The target was a VPS9 domain-containing protein from Parabasalia.

Target sequence (possibly a single domain): MEALQQLIRQKPELKPYFQEKVYPVLTNALEALLNEIEFRRLRVEDGEELPEIQPILFLAQYLMRNNPGPED

Starting minibinder sequence: MKKEAKKAIILLIKELLEDEDGFDEDEIKILEEADEDPLPILYKVLYFYGKKKKKSLEEGEKIAKKLKRKLKKIIKEILEDD

Co-folded model of the target and the binder:
């Protein structure tokens, strides 16, 4: 935490980069993960047999699909 | 700024994943030195780490909620200067 705070203090342009490029997509990924878990829970109640998830892999795959790739 | 953005992304990943089993900081450090764009580093690390980790739906939910709380805390402490 302290090292990240110090880095942003040294390079203030990182602050809008985090706010505009990193935080929104990461927040969306986590919300999508929670929605997927709820969806799978409902399917288990209906007799589906997929009770496991790879949560960090889900985040990575979401970010790959929803990230702009190379910098715009 | 590309080098500094990569550093920031790696520091973010360390903060988010510091409590998780099997997290290896040395593997992430290698990516810092690679000639890659900053955001691809984020999802490559998550992909590599995430391949190894199957969780129950209950455990996955706990992880997702924990990461969401951690992300909010990081943004609040880092971006709310002034």
């Amino acid at each position: 935490m302290e090292a990240l705070q110090q880095l942003i203090r040294q390079k203030p342009e990182l602050k809008p980069y985090f706010q505009e490029k990193v935080y929104p997509v990461l927040t969306n990924a986590l919300e999508a993960l929670l929605n997927e878990i709820e969806f799978r829970r409902l399917r288990v109640e209906d007799g589906e047999e997929l009770p496991e998830i790879q949560p960090i892999l889900f985040l990575a795959q979401y970010l790959m699909r929803n990230n702009p790739g190379p910098e715009d | 700024m590309k080098k500094e953005a990569k550093k920031a992304i790696i520091l973010l990943i360390k903060e988010l994943l510091e409590d998780e089993d099997g997290f290896d900081e040395d593997e992430i450090k290698i990516l810092e030195e690679a000639d890659e764009d900053p955001l691809p580093i984020l999802y490559k690390v998550l992909y590599f780490y995430g391949k190894k980790k199957k969780k129950s739906l209950e455990e996955g939910e706990k992880i997702a909620k924990k990461l969401k709380r951690k992300l909010k805390k990081i943004i609040k402490e880092i971006l709310e200067d002034d």

All structures and effects on binding were computed rather than measured, and these predictions may be mistaken.

Step 1 introduced K7L/L42F/E61K/L79E into the starting design, the initial reference, and predicted binding was essentially unchanged. Reversing the charge at binder position 61 removed a salt bridge to target R41, and F42 lost the leucine's contact with target L63. Binder L79 had lain against target K15, F18 and Q19, whereas E79 only grazed K15 and Q19. New contacts from binder helix 3 may have compensated. The mutations were not kept.

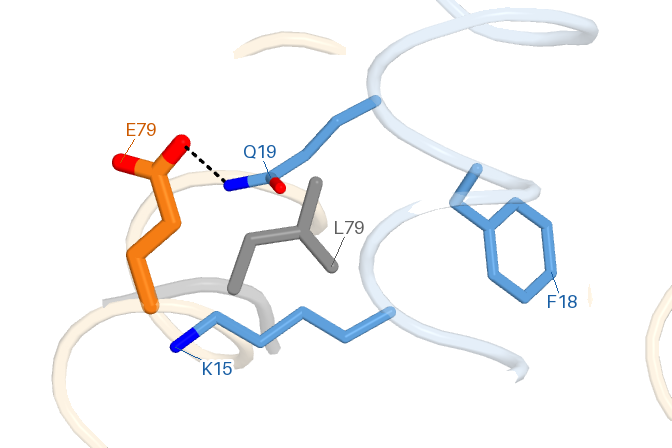
Binder L79E beside target K15, F18 and Q19, with the old side chain in gray, the new one in orange and target residues in blue. Dashes in these pictures mark polar contacts in a single prediction; the text counts only contacts that most of the models share.

In step 2, L16F/Y47F/K51Y/L71M also had a neutral predicted effect. The larger binder F16 reached target L26, and F47 added target A60, while M71 preserved the leucine's contacts with target Y23 and L26. Binder Y51 kept the hydrogen bond to target Q54, which came from the binder's main chain. Contacts lost at binder L12 and Y49 possibly offset the gains.

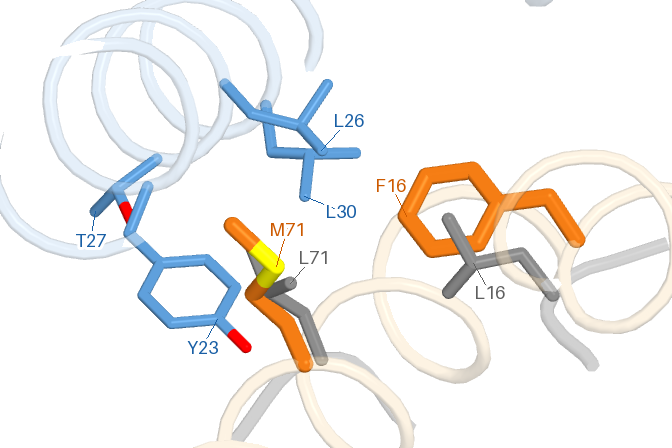
Binder L71M and L16F with target Y23, L26, T27 and L30.

Step 3, L16T/L17P/L39D/E61I, was predicted to bind far worse. Binder I61 met target L34 and I37 but gave up the R41 salt bridge, a loss tolerated in step 1. Binder D39 hydrogen-bonded to target N67, while binder L12, L42 and L46 lost hydrophobic contacts. A proline within helix 1 or a charge at position 39 could have disturbed the binder, but their effects were not separated.

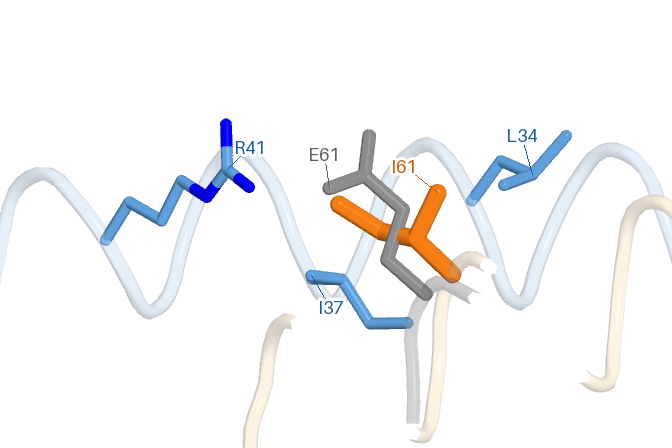
Binder E61I with target L34, I37 and R41.

E4Q/A8I/L12V/L79V, in step 4, was level with the reference by the score. In binder helix 1, I8 contacted target L7, I8 and L14 in place of F18, Q4 retained target K11 and L14, and V12 still reached target F18. Binder V79 kept its backbone hydrogen bond to target K15. This largely hydrophobic surface appeared to accept aliphatic side chains of several sizes.

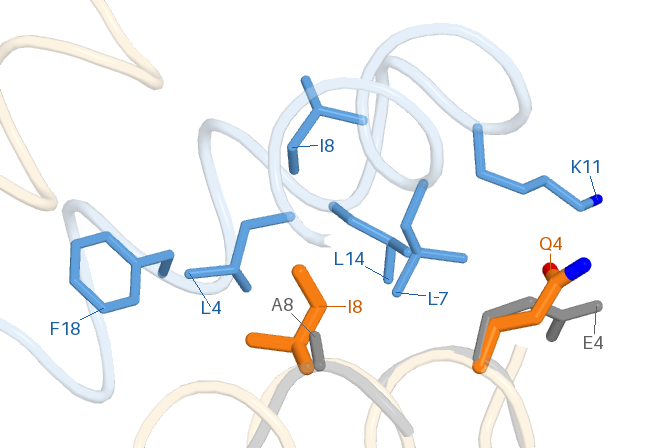
Binder A8I and E4Q among target L4, L7, I8, K11, L14 and F18.

Step 5 tested A8K/D37N/A64V/D81E, and predicted binding was weaker. Binder K8 exchanged the alanine's contact with target F18 for L7 and a hydrogen bond to Q10, while binder M1 and L12 lost their target contacts. Binder V64 added target L30, and N37 bonded to the backbone of target P70. A lysine facing a nonpolar patch may have displaced helix 1, although crowding at position 64 was also possible.

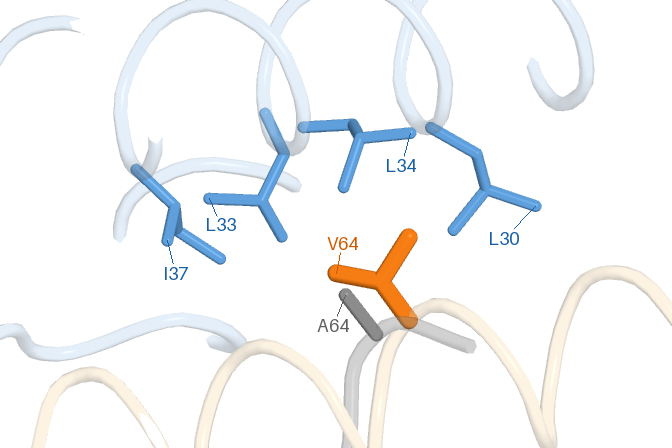
Binder A64V facing target L30, L33, L34 and I37.

With L57M/I63V/K72R/E77Y in step 6, the prediction hardly moved. Binder M57 occupied much the same site as the leucine, among target I37, R40, P51 and I53, but lacked the main-chain hydrogen bond to P51. Binder V63 met target P55, Y77 engaged target M1 and Q5, and R72 stayed off the interface. Meanwhile, binder I9, L42 and Y49 lost contacts.

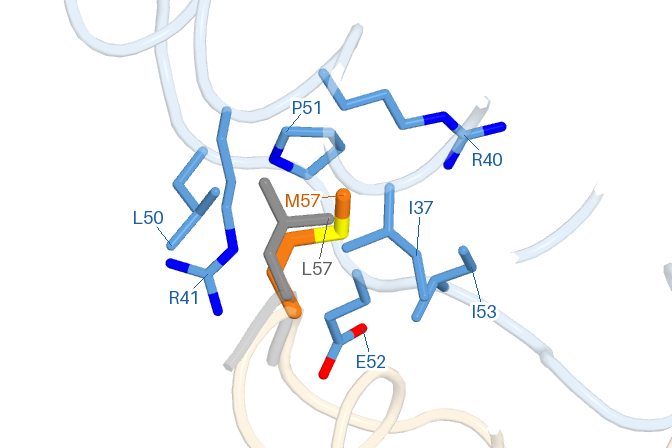
Binder L57M with target I37, R40, R41 and L50 through I53.

The predicted effect of A5I/A8V/L46F/S56H in step 7 was negative. Each enlarged side chain touched more of the target, with binder F46 adding target L26 and L63 to I56 and A60. However, the backbone hydrogen bonds from binder K51 to target Q54 and from binder K55 to target I53 disappeared. The added bulk may have pushed these segments apart.

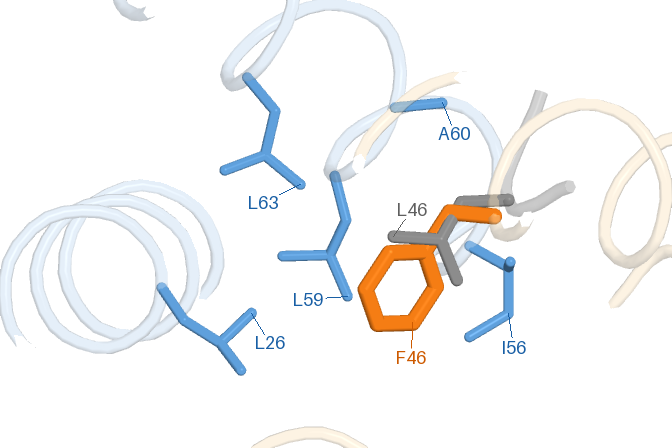
Binder L46F amid target L26, I56, L59, A60 and L63.

Step 8, Y43L/S56M/L71F/I74L, was inferior by the score. Binder L43 stayed against target L63 and M64 but lacked the tyrosine's hydrogen bond to N67. Binder F71 spread onto target T27 and L30, M56 reached target I56, and L74 remained beside target M1. As in step 7, the backbone bonds at binder K51 and K55 were lost, suggesting that extra nonpolar contact did not make up for a shifted loop.

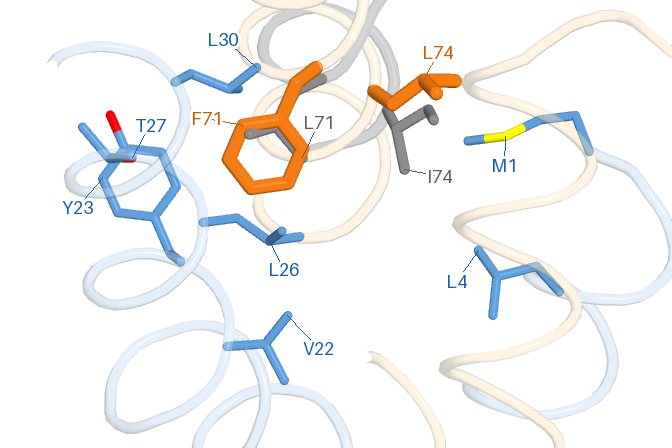
Binder L71F and I74L with target M1, Y23, L26, T27 and L30.

In step 9, E4Y/A5L/L39M/I63A left predicted binding about the same. Binder M39 settled against target V22, which the leucine had only brushed, and L5 added target L14. Conversely, binder Y4 lacked the glutamate's contact with target L7, A63 had no stable partner, and binder I9 and L12 lost target V22 and F18, respectively. Contacts seemed mainly to have been redistributed.

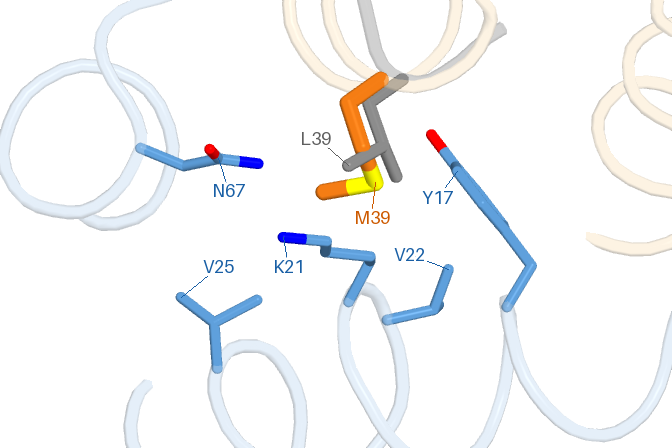
Binder L39M near target Y17, K21, V22, V25 and N67.

Step 10 combined Y43D/K55H/L57I/E61L, with no appreciable predicted effect. Binder D43 still hydrogen-bonded to target N67, and H55 preserved the main-chain bond to target I53. Binder I57 retained target R40 and R41 but lost I37, P51 and I53. Binder L61 stayed against target I37 without a salt bridge to R41, again suggesting that this charge pair was dispensable.

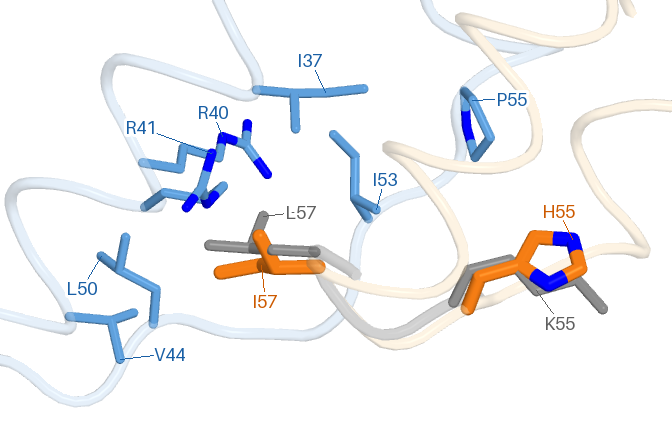
Binder L57I and K55H with target R40, R41, L50, I53 and P55.

A5M/Y47L/K55F/G60L, in step 11, was predicted to bind worse. Binder F55 lost both the backbone bond to target I53 and the contact with P55, and binder K51 no longer bonded to target Q54. Binder L47 traded target M64 for A60, while L60 reached target I56 from a position that had carried no side chain. Bulk in or near the loop between helices 3 and 4 may have lifted it from the target.

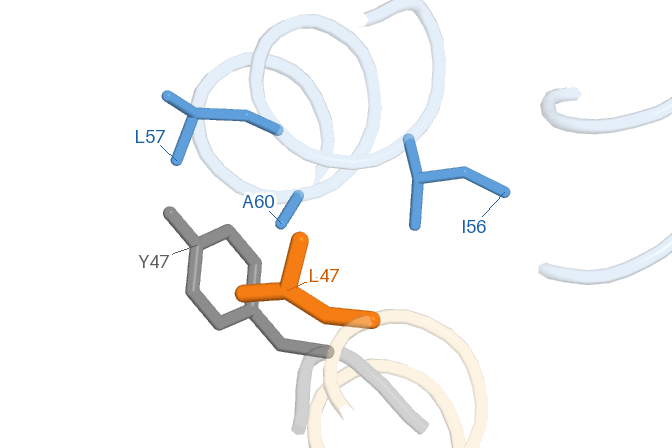
Binder Y47L with target I56, L57 and A60, the old binder superimposed on the new pose.

Step 12 introduced G50L/G60M/A64Y/E77V, and the predicted effect was strongly negative. The binder could not be placed reliably, so its new contacts were unknown. In the reference, binder G50 lay near target Q54, I56 and L57, G60 near target I37, I53 and P55, and A64 against target L33 and L34. Large side chains at these close approaches plausibly caused clashes.

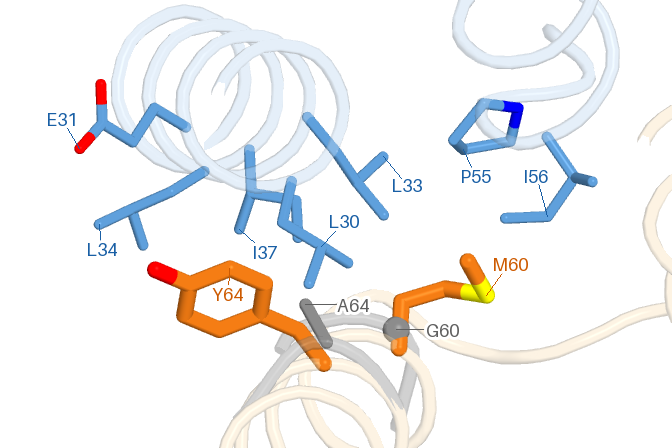
Binder A64Y and G60M with target L30, L33, L34, I37, P55 and I56.

In step 13, Y43A/E58D/E77V/L79I was comparable to the reference by the score. Binder A43 kept only target M64, giving up L63 and N67. The shorter acid at binder position 58 formed a salt bridge with target R41, V77 met target M1 and Q5, and I79 retained the backbone bond to target K15. Gains and losses may have balanced, and the starting design remained the reference.

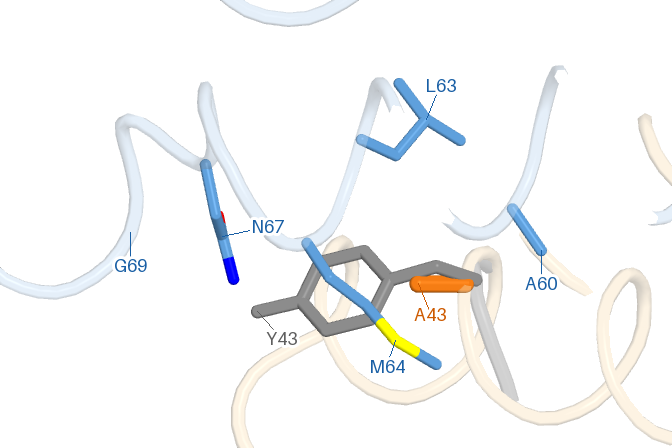
Binder Y43A opposite target A60, L63, M64, N67 and G69.

Step 14, L12Q/K51T/E58D/I78V, was predicted to bind better. Whereas binder L12 had contacted target F18, Q12 lay against target L4 and Y23 and hydrogen-bonded to Y23, a tyrosine able to accommodate both polar and nonpolar partners. Binder V78 kept target L4 and exchanged M1 and I8 for Y23. Binder T51 preserved the backbone bond to target Q54, and D58 paired with target R41. Because that salt bridge had also appeared in the neutral step 13, the rearrangement around target Y23 was a plausible source of the gain, though no mutation was isolated. This design became the reference.

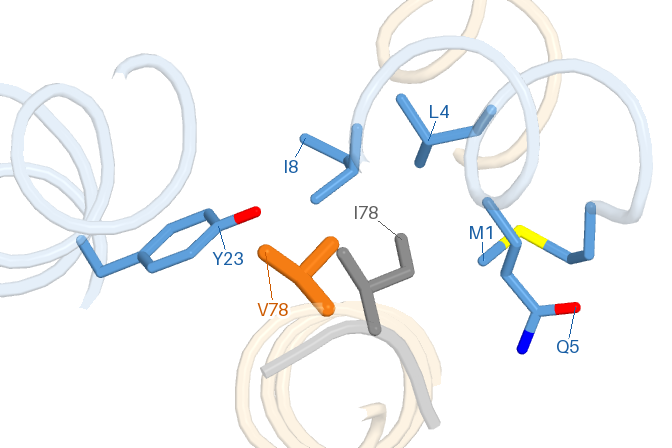
Binder I78V with target M1, L4, Q5, I8 and Y23.

Against the new reference, L11F/Y49G/L57M/K68R in step 15 made little difference to predicted binding. Binder F11 remained against target L4, M57 kept the leucine's partners and added target I37, and R68 maintained the lysine's salt bridge to target E31. These mutations conserved hydrophobicity or charge, which probably helped them fit. Binder G49 lost target I56, which binder L17 now touched.

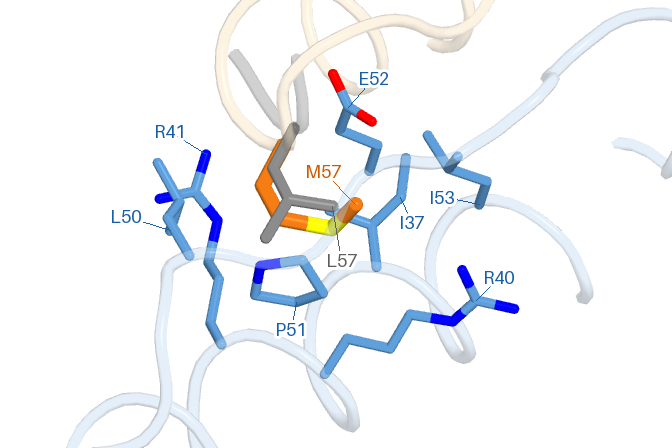
Binder L57M among target I37, R40, R41, P51, E52 and I53.

Predicted binding weakened with L11S/E77A/L79M/D81R in step 16. The small, polar binder S11 scarcely reached target A3 and L4, which the leucine had covered. Binder M79 loosened from target K15 and Q19 and lost the backbone bond to K15, while A77 added target Q5 and R81 found no lasting partner. A similar loss at position 79 had been tolerated in step 1, making position 11 the likelier cause.

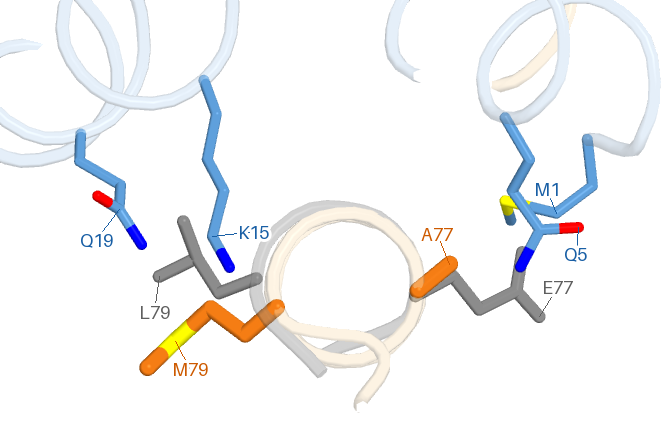
Binder E77A and L79M with target M1, Q5, K15 and Q19.

Step 17 tested L39M/K53A/L79I/D82N, which was superior by the score. Binder M39 kept target V22 and exchanged P68 and E71 for N67. Binder I79 added target Y23 while retaining K15 and Q19, N82 reached target I8, and A53 remained peripheral. Fuller coverage of target Y23 and I8 may have helped. However, L39M and L79I had each appeared in a neutral set, so the gain could have depended on their context or on the other mutations. All four were carried into the reference.

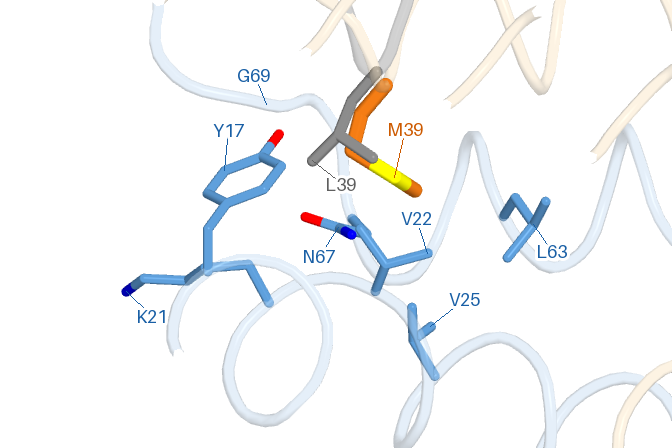
Binder L39M with target Y17, K21, V22, V25, L63 and N67.

In step 18, L11Y/M39E/Y43I/G50Y gave much weaker predicted binding. Binder E39 left target V22 and N67 and hydrogen-bonded to target Y17, while Y11 traded target L4 for L7. Binder I43 retained target L63 and M64, and Y50 placed a ring against target Q54 and L57. An acid at position 39 and bulk at position 50 recalled steps 3 and 12, and either could have contributed.

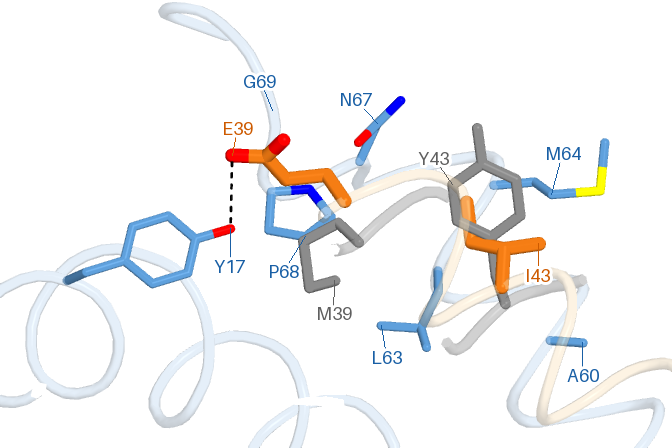
Binder M39E and Y43I with target Y17, L63, M64, N67, P68 and G69.

Step 19, A34M/Y43A/A53V/K55F, had a negative predicted effect. Binder A43 lost target L63, M34 stayed away from the target, and V53 made only glancing contact. Unlike in step 11, binder F55 kept its interactions with target I53 and P55, although binder L57 lost its main-chain bond to target P51. Since Y43A had been tolerated in step 13, the contacts offered no clear single cause.

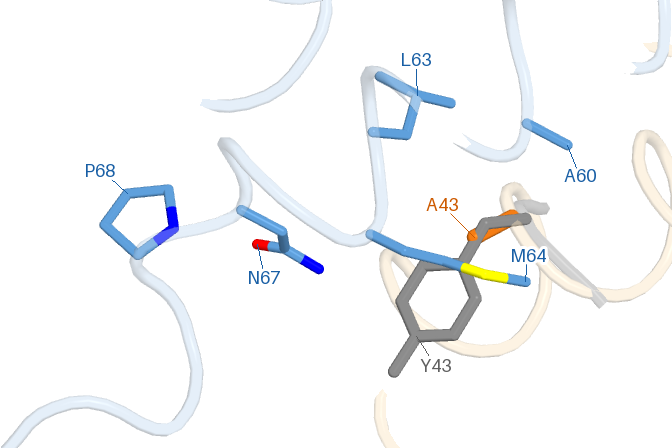
Binder Y43A beside target A60, L63, M64, N67 and P68.

The best design overall came from step 17. It carried L12Q/L39M/K51T/K53A/E58D/I78V/L79I/D82N, had a confidently modelled interface, and was predicted to bind far better than the starting design.

Final sequence: MKKEAKKAIILQIKELLEDEDGFDEDEIKILEEADEDPMPILYKVLYFYGTKAKKSLDEGEKIAKKLKRKLKKIIKEVIEDN

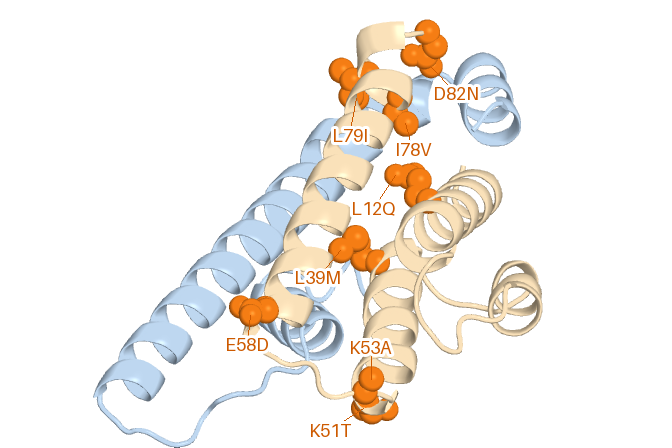
The whole final complex, with the target in pale blue, the binder in pale orange and side chains that differ from the start as orange spheres.

Overall, the predictions favored a broad hydrophobic interface from three binder helices. In helix 1, A8, I9 and L11 covered target F18, A3 and L4. In helix 3, nonpolar M39 met target V22, while L42, Y43, L46 and Y47 lined the target helix from I56 to M64. In helix 4, L57 sat among target R40, R41 and I53, and A64, L67 and L71 followed the target helix from Y23 to L34. The preferred arrangement around target Y23 combined a hydrogen-bonding glutamine at binder position 12 with branched aliphatic residues at 74, 75, 78 and 79. Binder acids at 58 and 61 complemented target R41, although the one at 61 was replaceable, and a basic residue at 68 paired with target E31.

The predictions also favored keeping binder G50, G60 and A64 small and preserving the main-chain bonds from binder 55 and 57 to target I53 and P51. The features to avoid, all inferred from combined mutations, were bulk at those small positions, an acid at 39, lysine at 8, serine or tyrosine at 11, proline within helix 1, and phenylalanine at 46, 55 or 71. Additional side-chain contact did not by itself ensure stronger predicted binding, particularly when the backbone pairing with the target loop was lost.